# Fitting a minibinder around a tyrosine on a DUF1801 protein

A tyrosine stands on a helix of the target, a DUF1801 domain-containing protein from a Chloroflexia bacterium. Flanked by a phenylalanine and a methionine, it offers both an aromatic face and a hydroxyl group to a 78-residue minibinder. Every structure and every effect on binding described here comes from computation, not from experiment.

Target sequence: MVLPARQPTDLGAVFAAYRPILEPYIARMTVIQDNERGLYLNTRSVMKNRQPLFFASIAINKNYVSFHLFPVYMYPDLLDGFEDLAKRMQGASCFNFRKVDPDQVEGMRALVAAGYRRLETEGDIASDGGQPRQSETSGPSGP

Starting binder: DEEKVEKKIEKIKKADLKDAISKIVKTMNKGFGDDNVAVKLFRGYLKKNVDKELVKKLSDREISVIFIRALKYFFLEN

The two are predicted to dock like this:
Amino acid sequence: MVLPARQPTDLGAVFAAYRPILEPYIARMTVIQDNERGLYLNTRSVMKNRQPLFFASIAINKNYVSFHLFPVYMYPDLLDGFEDLAKRMQGASCFNFRKVDPDQVEGMRALVAAGYRRLETEGDIASDGGQPRQSETSGPSGP
Amino acid sequence: DEEKVEKKIEKIKKADLKDAISKIVKTMNKGFGDDNVAVKLFRGYLKKNVDKELVKKLSDREISVIFIRALKYFFLEN
């Protein structure tokens, strides 16, 4: 019997399995898209070029579900301790999934949490517990 | 090879590279944060402005690493 591990599965089911990883962050983020095909979250911060600082997205593509996690792009050492996920990574921040693997789901959950916390400690987003809202205090630079 | 391309990038006028990175990140954000878009555009920029033959040897992953290093340098600096 050939196991169907390489056979394409219902990408909607794959999306449904990974989407809950980002749901706890929705209230503290700017939601760009939230529907049956994708969830896209920006932080509330803006970069020096006035573009929003992207956080994460999950989207159904033709052949897989793509999970982008921008903190890993910014701080690749977040992947220390996530070697199995790091081997699956495309480019610098994209993880493509064709099936639901519970260990990979839990790994992504932990990596997202680590990424979010890293943005807080680096001052890339506002921290509830301590920092003034930096985007409001940095105003346009002088001349 | 990534290292060789990065050394050649140091020879590009920084304002031109900064502008290219800014435009690419704007397009990536409009494209659902899709770093494949950023990779495609940045690969095209590097082929034109750095060294077509060296850049052709780089994987998409290597192009992405160069892009994010430039993005951090210009727009996220620690």

That tyrosine is target Y73, and its neighbours are F70 and M74. The binder's helix 5 lies across this patch and reaches the target loop carrying M47, K48 and N49. Its helix 2 meets target N49, Q51 and F70, while its helix 3 begins beside target Y73. Each step makes replacements in the current lead, the best binder so far.

## 1. Positions 26, 36 and 68

Replacing K with Y at position 26, N with V at position 36 and I with F at position 68 gives a predicted loss. The variant cannot be placed reliably, so its contacts are unknown. Binder I68 originally nestles among target F70, Y73 and M74, where a rigid ring may be too bulky. The starting design stays.

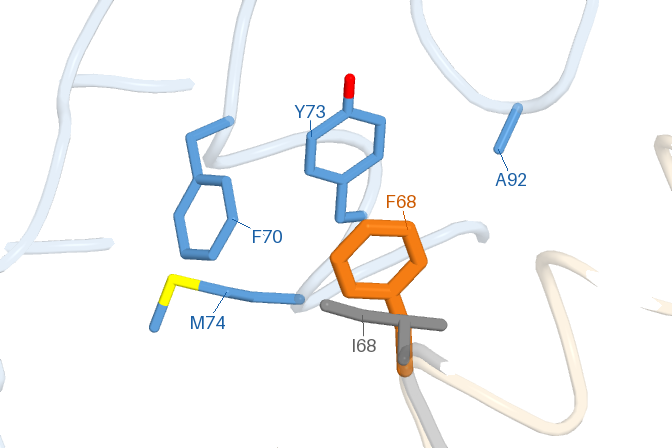
I to F at position 68, with the old side chain gray, the new one orange and target F70, Y73 and M74 blue. The close-ups each come from a single predicted structure, whose polar contacts are dashed; the text counts only contacts that most of the models share.

## 2. Positions 22, 76 and 78

With S to D at position 22, L to Q at position 76 and N to Q at position 78, the design scores far below the current lead. Its placement is uncertain. Binder L76 had rested against target M47, and a polar amide may suit that greasy neighbour poorly, though the replacements are not tested separately.

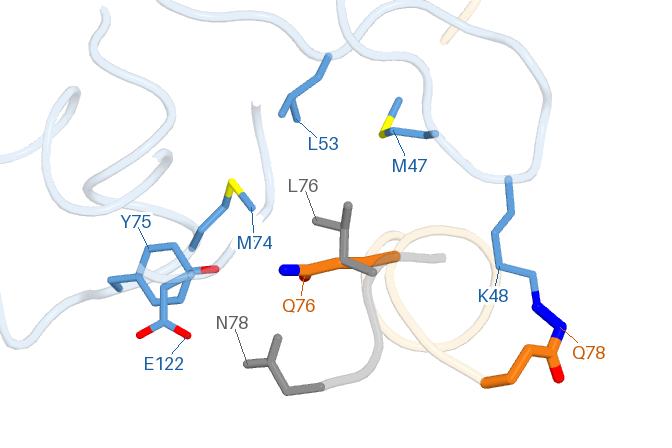
L to Q at position 76 and N to Q at position 78, near target M47, K48 and L53.

## 3. Positions 71, 73 and 76

The combination of L to M at position 71, Y to K at position 73 and L to M at position 76 comes out ahead in the prediction. Binder M71 keeps target F70 and adds M47. Binder M76 extends beyond target M47 to L53, M74 and D124. Flexible, unbranched methionine plausibly follows this surface better than leucine. Binder position 73 makes no lasting contact either way. All three replacements are carried forward.

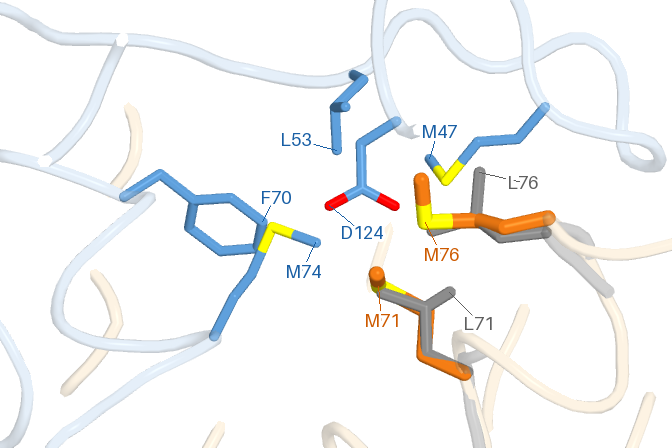
L to M at positions 71 and 76 near target M47, L53, F70 and M74, with the old binder overlaid on the new pose.

## 4. Positions 26, 28 and 74

K to P at position 26, M to F at position 28 and F to L at position 74 bring a large predicted loss. No dependable complex emerges. In the current lead, binder K26 leans on target Q51 and binder M28 on target F70. Proline lacks a backbone amide hydrogen and may distort the helix that presents both.

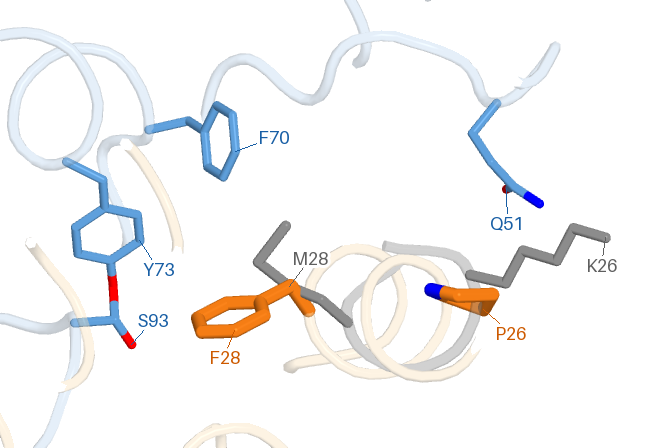
M to F at position 28 and K to P at position 26, near target Q51 and F70.

## 5. Positions 36 and 78

After N to I at position 36 and N to Q at position 78, the design scores below the current lead. Binder N36 hydrogen-bonds to the backbone of target G91, which an isoleucine side chain cannot do. Binder position 78 also gives up a backbone hydrogen bond to target K48. Either loss could matter.

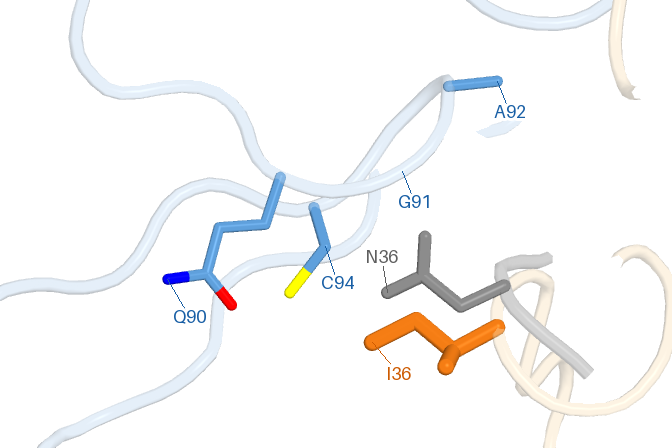
N to I at position 36, beside target Q90, G91 and A92.

## 6. Positions 28 and 68

Pairing M to A at position 28 with I to Y at position 68 puts the design far behind in the prediction. Its binding geometry is unresolved. Alanine may be too short to reach target F70, while tyrosine may crowd the space between target F70, Y73 and M74.

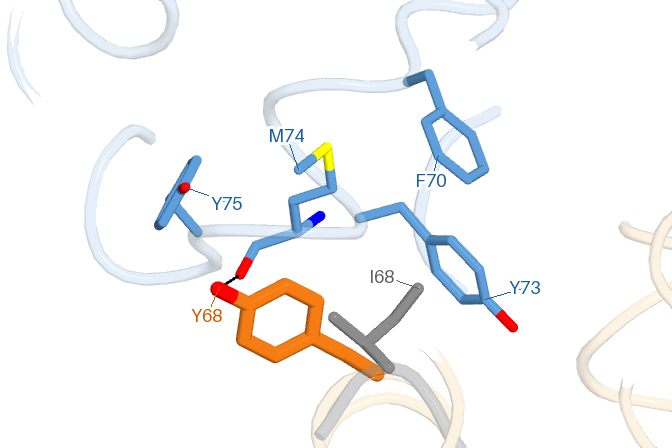
I to Y at position 68, among target F70, Y73 and M74.

## 7. Positions 67 and 72

F to I at position 67 and K to L at position 72 together score far below the current lead. Beforehand, binder F67 touches target Y73 and binder K72 lies along target M74; afterwards, no trustworthy arrangement is found. Both new residues are hydrophobic, which suggests that this patch needs shape and reach as well as greasiness.

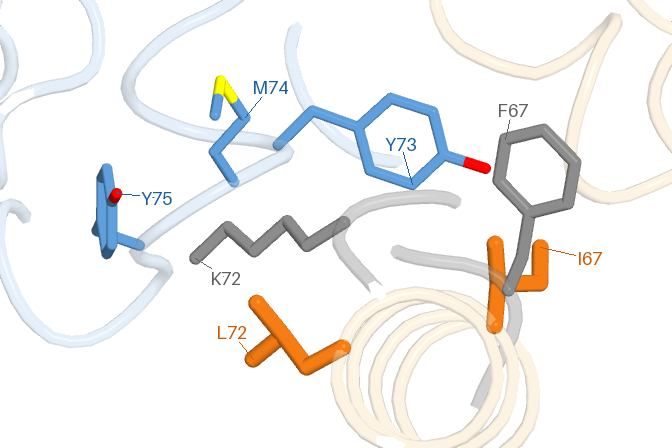
K to L at position 72 and F to I at position 67 near target Y73, M74 and Y75, with the variant overlaid on the earlier pose.

## 8. Positions 29, 35 and 64

This step combines N to S at position 29, D to E at position 35 and S to Q at position 64, for a large predicted loss. Binder S29 keeps a hydrogen bond to the backbone of target P52 but drops those to Y40 and Q51. Binder E35 abandons target Y73, A92 and S93 for C94, and binder F32 leaves target Y40. New contacts, including a hydrogen bond from binder Q64 to the backbone of target Y73, apparently do not compensate. Even similar polar residues can differ in the partners they reach.

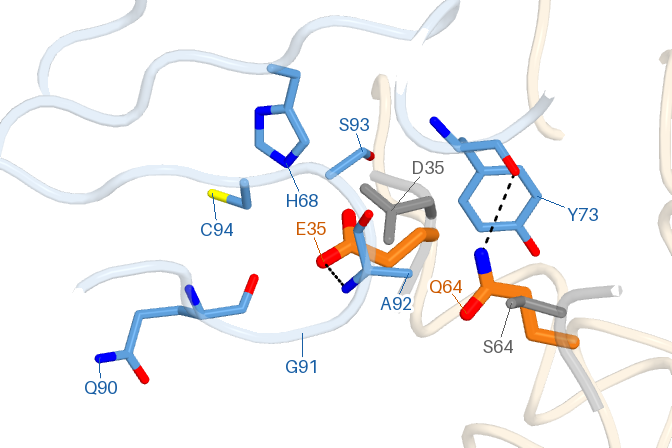
D to E at position 35 and S to Q at position 64, near target Y73, A92, S93 and C94.

## 9. Positions 29 and 74

With N to R at position 29 and F to L at position 74, the prediction puts the variant far behind. It finds no settled position on the target. Long, charged arginine probably cannot reproduce the close hydrogen bonds of binder N29 with target Q51 and P52, although the leucine may contribute.

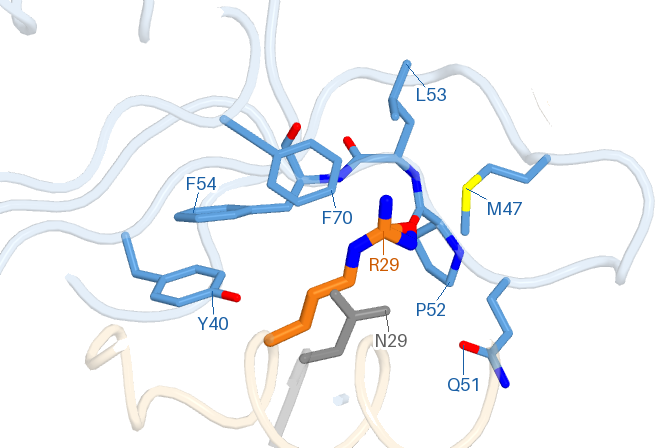
N to R at position 29, near target Y40, Q51 and P52.

## 10. Positions 25, 28 and 75

V to L at position 25, M to W at position 28 and F to E at position 75 produce a large predicted loss. The new contacts cannot be read with confidence. Glutamate removes the ring that lay against target K48 and N49, and tryptophan may overfill the space beside target F70.

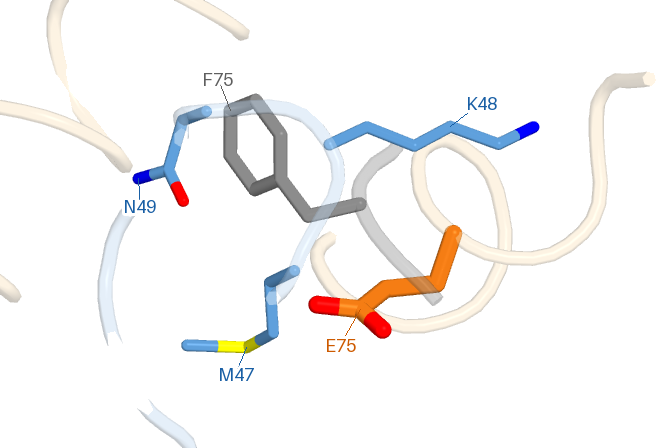
F to E at position 75 beside target M47, K48 and N49, with the variant overlaid on the earlier pose.

## 11. Positions 34 and 39

A design with D to N at position 34 and V to T at position 39 scores above the current lead. Binder V39 only grazes target Y73, whereas threonine, similar in shape, adds a hydroxyl and hydrogen-bonds to it. That bond is a plausible explanation, but removing a charge at binder position 34, which brushes target H68 in both designs, may also help. Both replacements are kept.

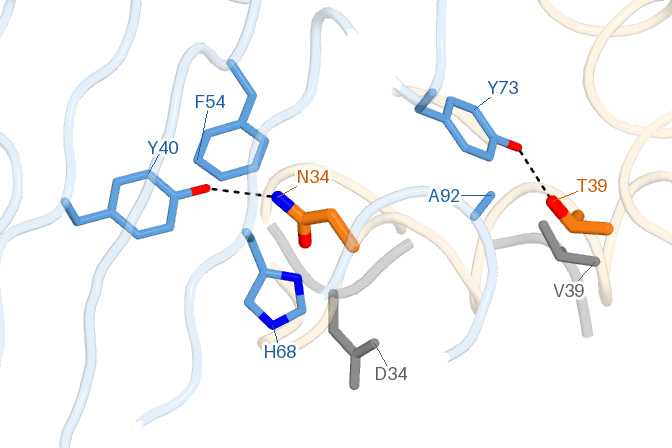
V to T at position 39 and D to N at position 34, near target H68 and Y73.

## 12. Positions 35, 61 and 75

D to G at position 35, R to I at position 61 and F to M at position 75 leave the prediction about level. Binder G35 trades a hydrogen bond to target S93 for a backbone one to Y73, and binder I61 loses target P76. Binder M75 retains the backbone pairing with target K48, while binder N34 settles against target H68. Gains and losses seem to cancel, and the current lead stays.

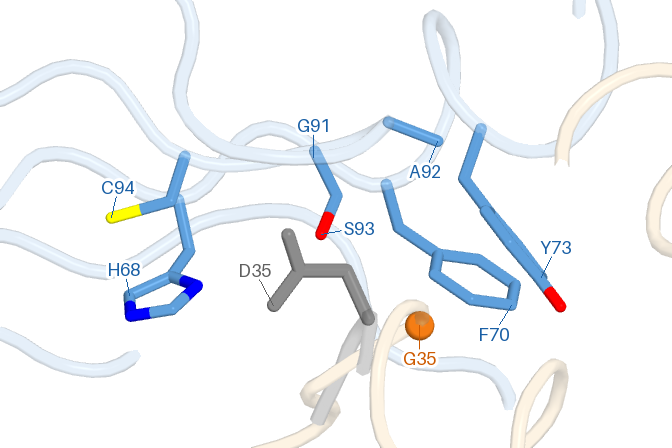
D to G at position 35, near target F70, Y73 and S93.

## 13. Positions 36 and 72

Changing N to H at position 36 and K to Y at position 72 brings a large predicted loss. The variant has no reliable fit. In the current lead, binder K72 lies along target M74, hydrogen-bonds to Y75 and forms a salt bridge with D124. Tyrosine supplies neither the flexibility nor the positive charge, which may explain the result.

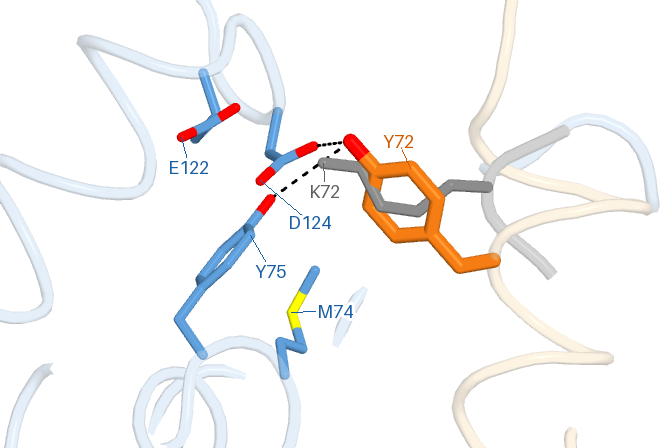
K to Y at position 72, near target M74, Y75 and D124.

## 14. Positions 71 and 78

M to L at position 71, with N to E at position 78, comes out behind in the prediction. Binder M71 contacts target M47, whereas the restored leucine contacts F70 instead. This agrees with step 3 in suggesting that reach toward target M47 helps. However, binder position 78 also gains a charge, while remaining at the fringe of target K48.

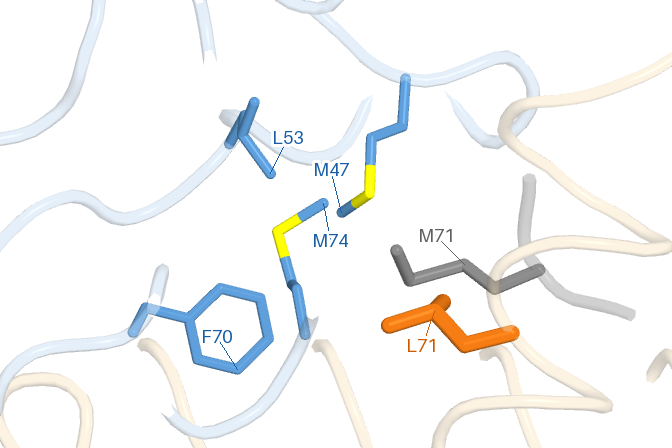
M to L at position 71, near target M47 and F70.

## 15. Positions 26, 61 and 68

Together, K to N at position 26, R to Y at position 61 and I to F at position 68 score far below the current lead. The old side chains meet target Q51, P76 and the Y73–M74 pair, respectively; the new ones cannot be located confidently. As in steps 1 and 6, a ring at binder position 68 accompanies a loss, consistent with crowding.

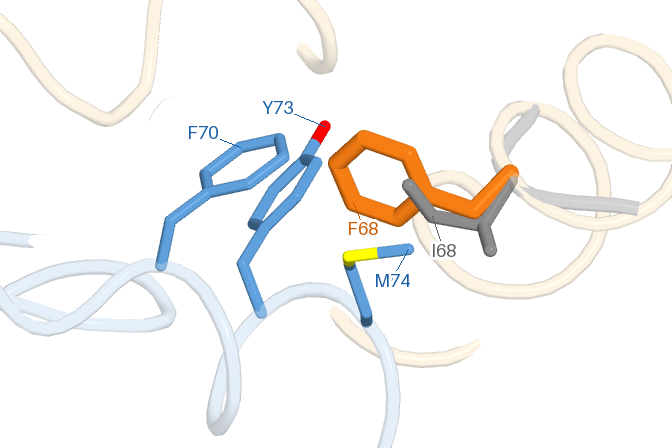
I to F at position 68 among target F70, Y73 and M74, with the variant overlaid on the earlier pose.

## 16. Positions 22 and 36

S to N at position 22 and N to Y at position 36 make little predicted difference. Binder N22 preserves the hydrogen bond to target N49. Binder N36 only skims target G91 and A92 in the current lead, so there may be little to lose when tyrosine finds no partner. Neither replacement is kept.

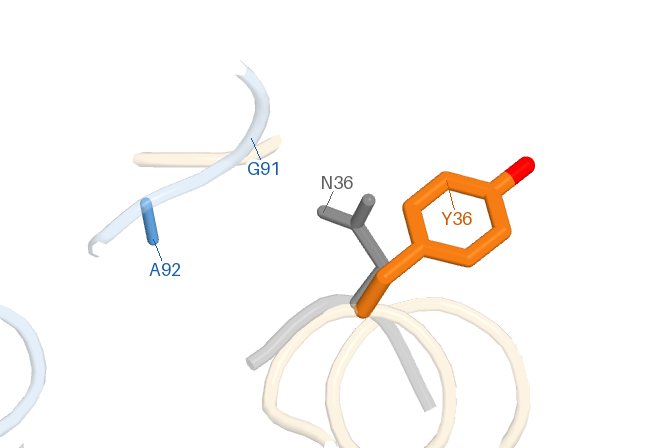
N to Y at position 36, near target G91 and A92.

## 17. Positions 32 and 35

F to G at position 32 and D to A at position 35 yield a predicted gain. Binder F32 has no persistent contact by this stage, and glycine lightly touches target Y40, F54 and S57. Binder A35 gives up a hydrogen bond to target S93 but sits against both F70 and Y73. Nearby, binder N34 engages target H68, and binder N36 hydrogen-bonds to the backbone of target Q90. Smaller residues may let this segment settle closer without burying a charge beside the rings. Both replacements enter the current lead.

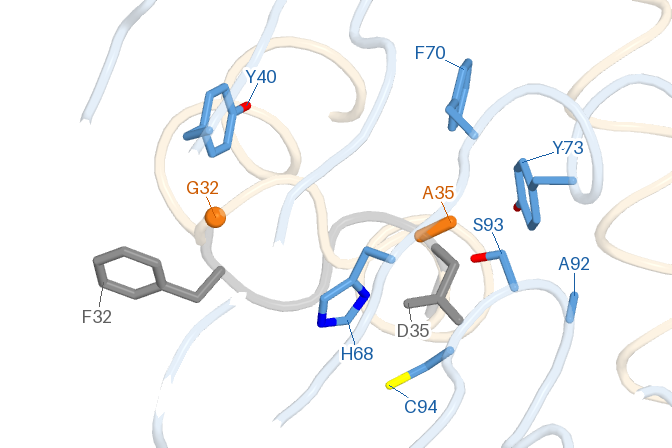
D to A at position 35 and F to G at position 32, near target Y40, F70 and Y73.

## 18. Positions 22 and 25

With S to D at position 22 and V to I at position 25, the design scores level with the current lead, which stays. The hydrogen bond to target N49 and the packing against target Q51 both survive. Tolerance of aspartate here suggests that the loss in step 2 arises from its companion replacements.

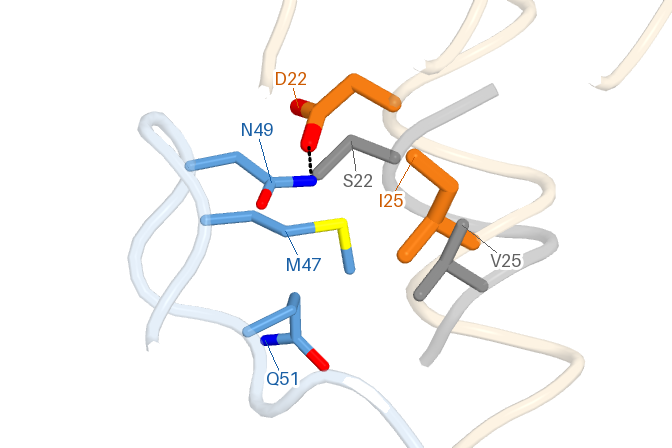
V to I at position 25 and S to D at position 22, near target N49 and Q51.

## 19. Positions 33 and 71

G to F at position 33 and M to F at position 71 come out far behind in the prediction. Binder F33 gains packing with target F54, F70 and Y73 and a backbone hydrogen bond to Y40, while binder F71 retains target M47 and F70. Yet binder S22, K26 and M28 lose target N49, Q51 and F70, respectively. The added bulk may lever helix 2 away, buying local contacts at the expense of the wider fit.

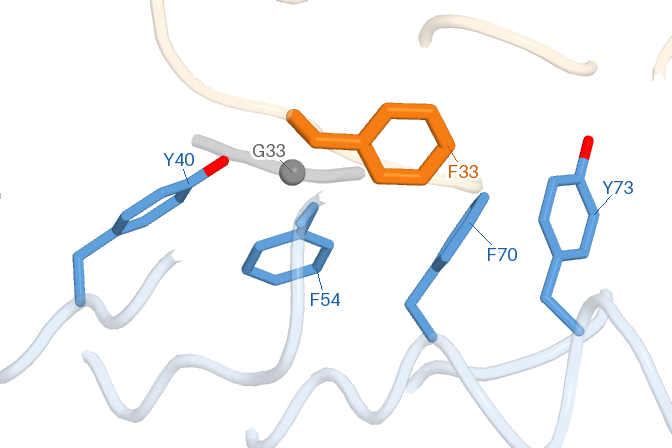
G to F at position 33, near target Y40, F54, F70 and Y73.

## The resulting design

The best design is that of step 17, which also carries the replacements from steps 3 and 11. It scores far above the start, and its interface is predicted with confidence.

Final binder: DEEKVEKKIEKIKKADLKDAISKIVKTMNKGGGNANVATKLFRGYLKKNVDKELVKKLSDREISVIFIRAMKKFFMEN

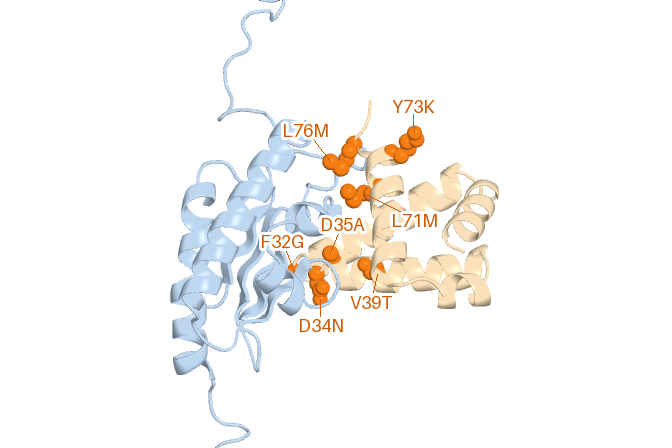
The final complex, with the target pale blue, the binder pale orange and side chains that differ from the start as orange spheres.

## What this target wants from a binder

Because every step combines replacements, preferences at single positions remain inferences. The predictions favor compact or flexible hydrophobic residues over target F70, Y73 and M74: binder M28, A35 and I68. Binder S64 and F67 also flank target Y73, and binder T39 offers it a hydrogen bond. Methionines at binder positions 71 and 76 reach target M47, binder K72 spans target M74 and Y75, and binder F75 pairs its backbone with target K48.

Around this core, the predictions favor short polar side chains, notably binder N29 against target Q51 and P52. Binder position 22 accepts serine, asparagine or aspartate, each bonding to target N49, and the best-scoring loop has glycine at binder positions 32 and 33.

The predictions disfavor designs with aromatic rings at binder positions 28, 33, 68 or 72, proline within helix 2, or polar replacements at binder positions 75 and 76. Added bulk is expected to help only where it leaves the neighbouring helices seated on the target.